Q: The target is a bacterial lipoyl-binding domain-containing protein, with this sequence: MSDIKIIDMPNWGASMDEGTIIEWLIDEGIEFKEGDELCEIETSKAVMALEAPFDGTIRRFIAQVGETLEVQKPIAVVADVDVSEEEIDQFLAGFDDYVQSREEL

The starting minibinder has this sequence: QPLTPKQRKRLARREAKAERRGGPPTPLELEAYRNLDEVYDLNEAYTDGGEEEQRIRHALVERAREALARVRAQ

A: Every effect on binding described here is a prediction, drawn from structures that are modeled rather than measured.

Q: What does the binder substitution R14H do?

A: This variant is predicted to bind much more weakly. R14, in helix 1, forms a salt bridge with target E23. Histidine is shorter and mostly uncharged, so it probably cannot keep that pairing, though the variant cannot be placed reliably on the target. The starting design remains the current lead.

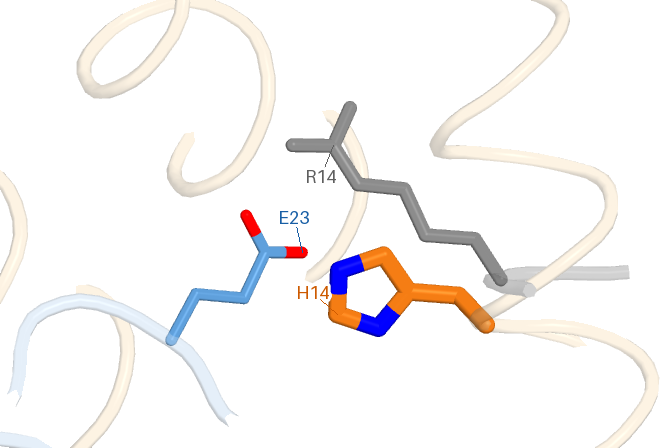
R14H is overlaid on the earlier pose, with the old side chain gray, the new one orange and target E23 blue. These views use one predicted model apiece and draw its polar contacts as dashes; the text goes by what most predictions agree on, which may be fewer bonds.

Q: And K9L, in the same helix?

A: It is expected to reduce affinity and is not kept. K9 pairs with target E37, and leucine has no charge to offer that carboxylate. This may explain the loss, although the new binding geometry is uncertain.

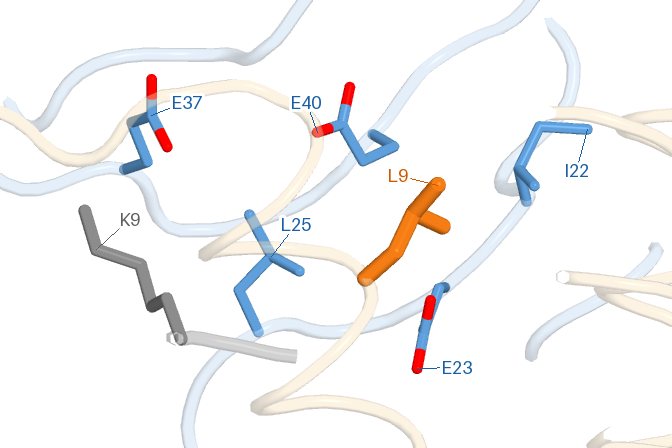
K9L is overlaid on the earlier pose near target I22, E23, L25, E37 and E40.

Q: What about K9N together with R57K?

A: The pair is predicted to destabilize the complex greatly, so the current lead stands. Asparagine cannot form the salt bridge to target E37. In helix 3, R57 hydrogen-bonds to the backbone of target K45 and rests against A46, an arrangement the shorter lysine may not reproduce. The new contacts are unresolved, and either substitution could be responsible.

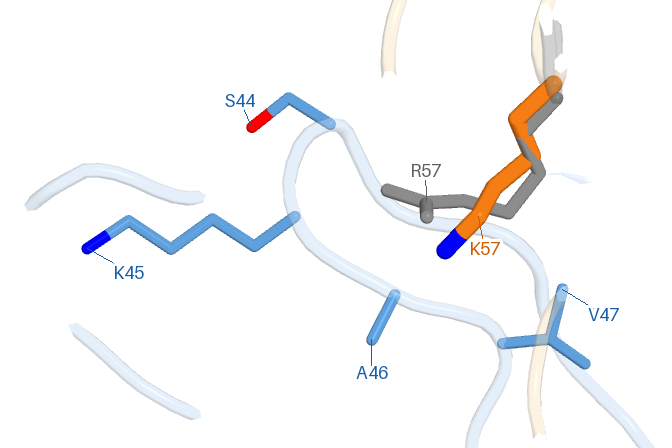
R57K is overlaid on the earlier pose beside target S44, K45, A46 and V47.

Q: How does V61R fare?

A: It is predicted to bind more weakly and is set aside. V61, in helix 3, sits against target I22 and E42. Arginine's position is uncertain, but its bulk may outweigh any attraction to the glutamate.

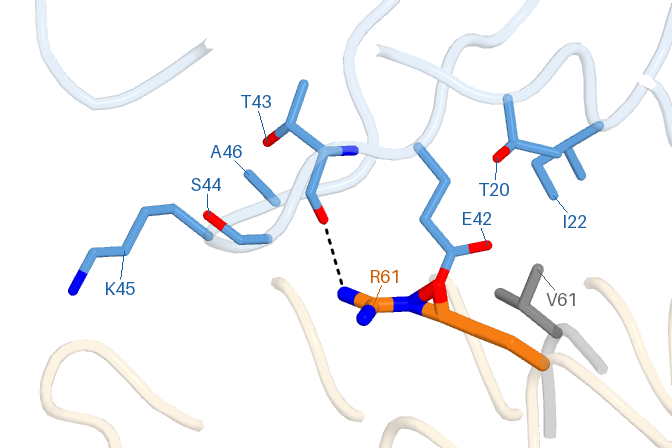
V61R is shown with target T20, I22, E42, T43, S44, K45 and A46.

Q: And the opposite charge there, V61E?

A: That is expected to reduce affinity sharply, so valine stays. No dependable bound arrangement emerges. Both long, charged replacements may fit poorly where a compact hydrophobic residue sits, and glutamate could also repel target E42.

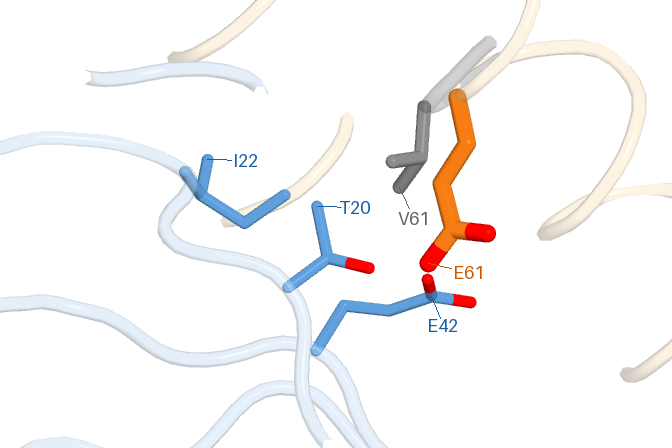
V61E is overlaid on the earlier pose near target T20, I22 and E42.

Q: What happens with R20Q and L36E combined?

A: Much weaker binding is predicted, and neither is kept. R20Q removes the charge that links helix 1 to target D27. L36, in helix 2, lies against target E23, where a glutamate would bring like charges together. Both are plausible costs, but they cannot be separated, and the variant's placement is unclear.

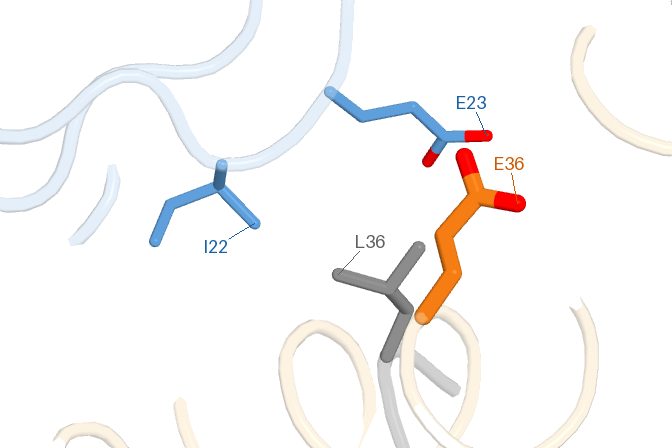
L36E is overlaid on the earlier pose beside target I22 and E23.

Q: What does R13S do?

A: This variant is predicted to bind more tightly and becomes the current lead. R13, in helix 1, leans on target L25. Serine keeps that contact and adds a hydrogen bond to the L25 backbone. Elsewhere, binder K6 and R10 gain salt bridges to target E37 and E40, respectively, and binder K17 bonds to the backbone of target W24, while R57 loses touch with target A46. The smaller side chain may let helix 1 settle more favorably.

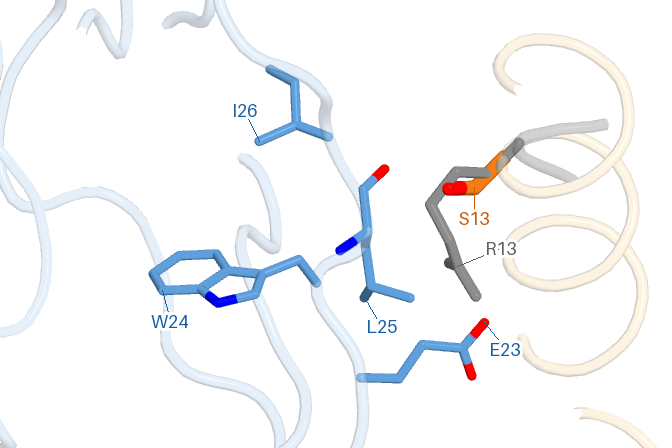
R13S is shown with target E23, W24, L25 and I26.

Q: With S13 in place, what about R65L?

A: It is expected to enhance affinity greatly and is carried forward. R65, in helix 3, lies against target V65 and G66, whereas leucine meets I22 and G66. Covering the nonpolar isoleucine with another nonpolar side chain is the likely benefit. Binder R57 also regains target A46 and bonds to the T43 backbone, although K9 loses its salt bridge to target E37 and V61 parts from target I22.

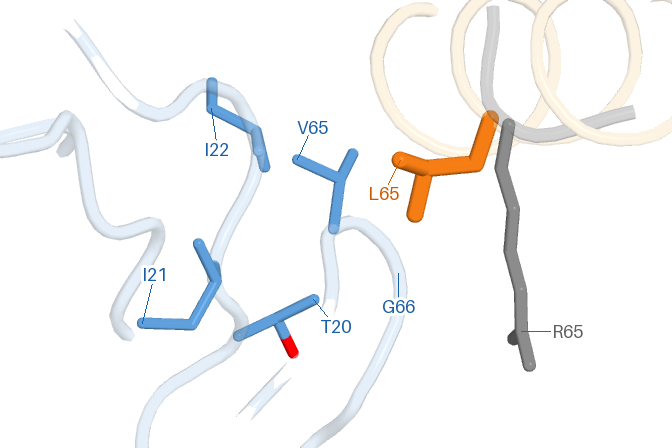
R65L is shown with the old binder overlaid on the new pose, near target T20, I21, I22, V65 and G66.

Q: How do K6F and Q54E behave together?

A: They are predicted to destabilize the complex and are dropped. In helix 1, phenylalanine still touches target E37 but lacks the salt bridge K6 makes, and binder K17 loses its bond to the target W24 backbone. Position 54, in helix 3, only grazes target S44 and K45 either way. The lost polar contacts may explain the result, but neither substitution is tested alone.

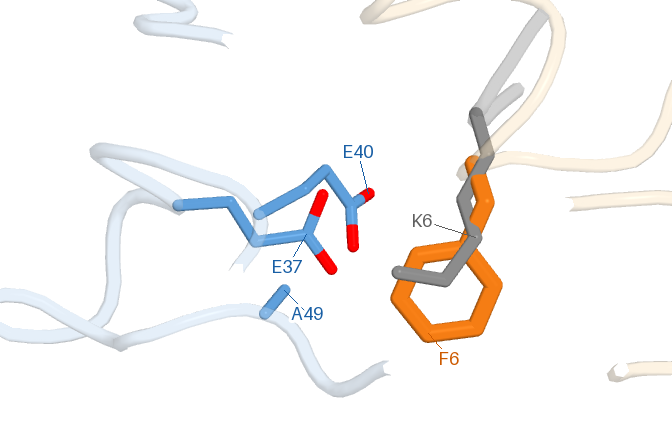
K6F is shown with target E37, E40 and A49.

Q: What about L36H?

A: The variant is predicted to bind far more weakly, so leucine stays. L36 rests against target E23, and a rigid, more polar ring may not reproduce that fit. With no trustworthy bound model, this remains an inference.

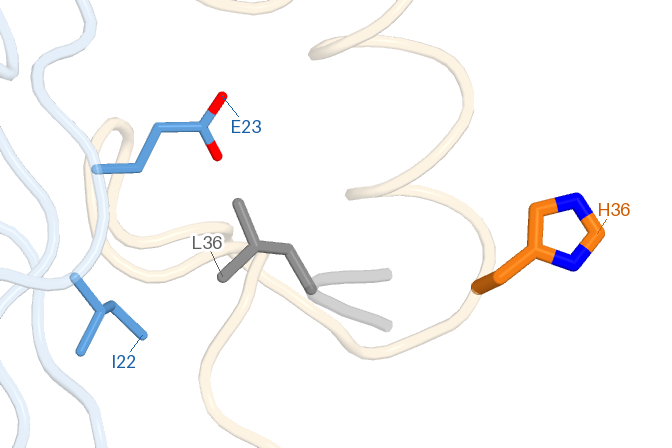
L36H is overlaid on the earlier pose near target I22 and E23.

Q: What if S13R restores the arginine, alongside L68Q?

A: Together they are predicted to stabilize the complex, and this variant becomes the current lead. R13 gives up serine's backbone bond but still touches target L25 and now pairs with E37. In helix 3, L68 only brushes target I22 and V65, whereas the glutamine hydrogen-bonds to the I22 backbone. Meanwhile, binder K6 and R10 lose their salt bridges, and K9 no longer rests against target E37. Since R13S is favorable in its earlier setting, Q68 is a tempting explanation, but no variant isolates it.

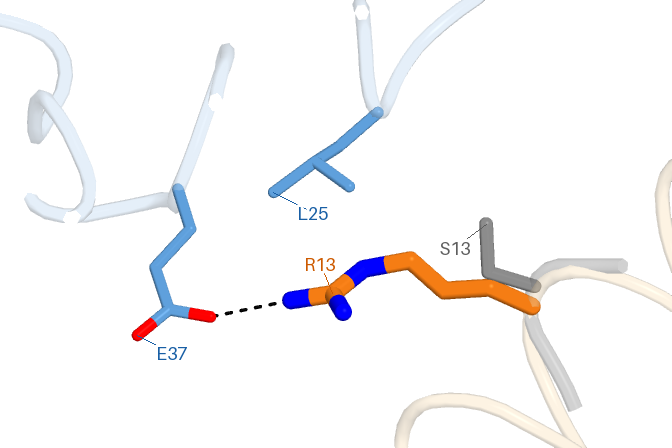
S13R is shown with the old binder overlaid on the new pose, beside target L25 and E37.

Q: And Y40F with R57G?

A: A large reduction in affinity is expected, and the current lead is unchanged. Y40, in helix 2, lies against target E40 and V47 and hydrogen-bonds to E23, but phenylalanine lacks its hydroxyl. R57 now forms a salt bridge with target E42, bonds to the T43 and S44 backbone and contacts A46 and V47. Glycine removes that side chain and may loosen helix 3. The variant's contacts are uncertain, as is each substitution's share of the loss.

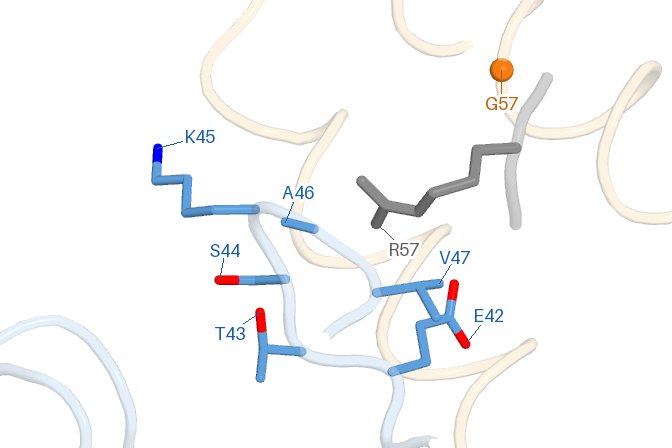
R57G is overlaid on the earlier pose with target E42, T43, S44, K45, A46 and V47.

Q: What comes of L36P plus V61L?

A: This combination is predicted to destabilize the complex severely and is not retained. L36 contacts target E23 and V61 contacts target E42, but their replacements cannot be located with confidence. Proline may distort helix 2, and the larger leucine may crowd position 61. Either or both could matter.

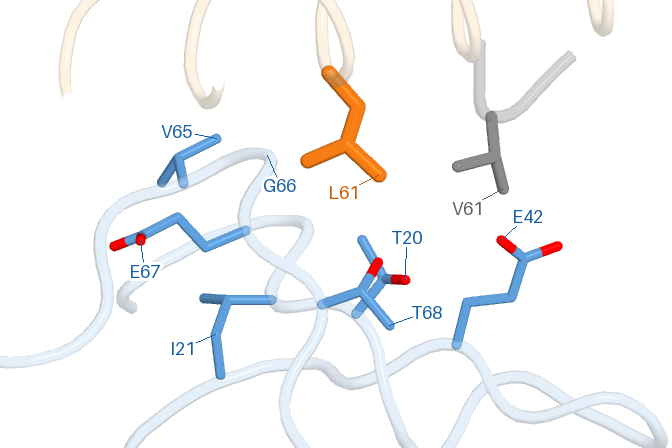
V61L is overlaid on the earlier pose near target T20, I21, E42, V65, G66, E67 and T68.

Q: How does R72N compare?

A: Predicted affinity is about the same, and R72 stays. Near the end of helix 3, it only skims target V65, and asparagine makes no lasting contact. Binder Q68 also loses its bond to the target I22 backbone, which suggests that this bond is not essential.

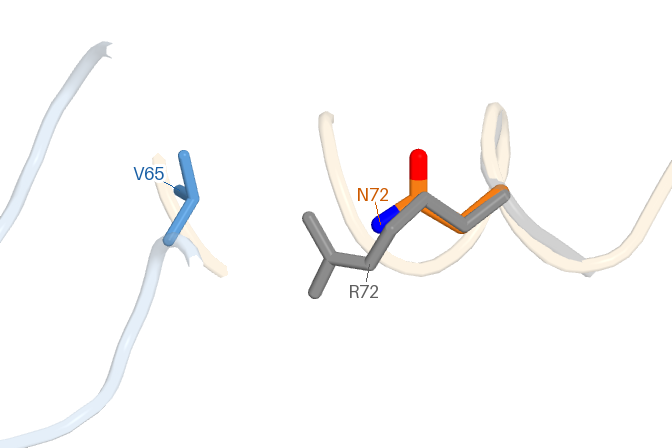
R72N is shown with target V65.

Q: What about N43A?

A: It is expected to leave affinity essentially unchanged and is not adopted. N43, in helix 2, touches target V47 and hydrogen-bonds to its backbone. Alanine keeps only the packing. Perhaps the bond gains little over bonding to water, or alanine's preference for helices compensates.

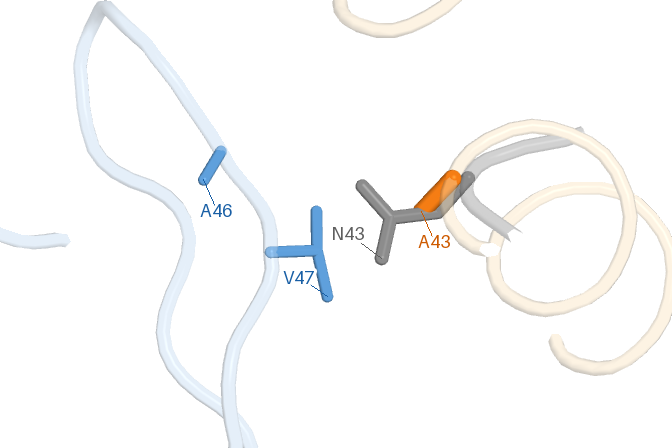
N43A is shown with target A46 and V47.

Q: And R21E?

A: This variant is predicted to bind about as tightly as the current lead, which stays in place. R21, in helix 1, has no persistent partner on the target. Glutamate comes near the like charge of target D27 without an evident penalty, which the contacts alone do not explain.

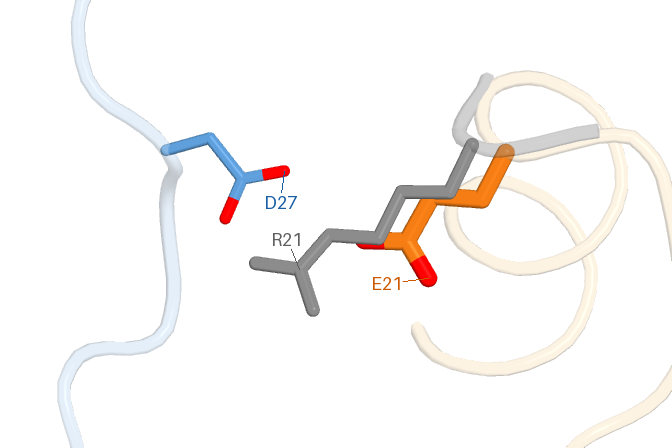
R21E is shown with target D27.

Q: Which design ranks highest overall?

A: It is the one carrying R65L and L68Q, with position 13 back at its starting arginine. It is predicted to bind much more tightly than the starting design, and its interface is modeled with confidence.

Its sequence is: QPLTPKQRKRLARREAKAERRGGPPTPLELEAYRNLDEVYDLNEAYTDGGEEEQRIRHALVERALEAQARVRAQ

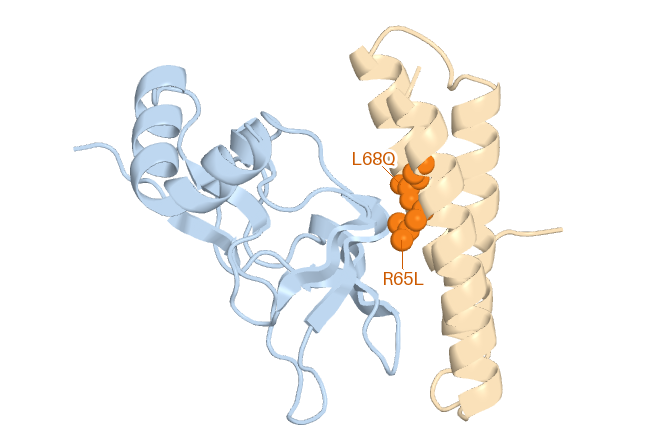
The whole final complex has the target in pale blue and the binder in pale orange, with side chains that differ from the start as orange spheres.

Q: What does this target want from a binder?

A: The predictions favor positive side chains along helix 1, facing an acidic stretch of the target. Binder K9 and R13 pair with target E37, and binder K17 and R20 with target D27. Position 13 can also take serine. Arginine is strongly preferred to histidine at 14 in the starting design, although its salt bridge is not among the final contacts.

In helix 2, they favor leucine at 36 against target E23, with Y40 hydrogen-bonding to the same glutamate. In helix 3, they favor compact valine at 61 and hydrophobic leucine at 65, the latter against target I22 and G66. Binder R57 and H58 engage target E42, while R57 and Q68 also reach the target backbone. The cases for R20, Y40, R57 and Q68 rest on modeled contacts and paired substitutions, and those for K17 and H58 on contacts alone.

Binder positions 21, 43 and 72 tolerate the substitutions tried. The predictions argue against removing the positive charge at 9 or 14, putting polar residues or proline at 36, and placing long, charged side chains at 61.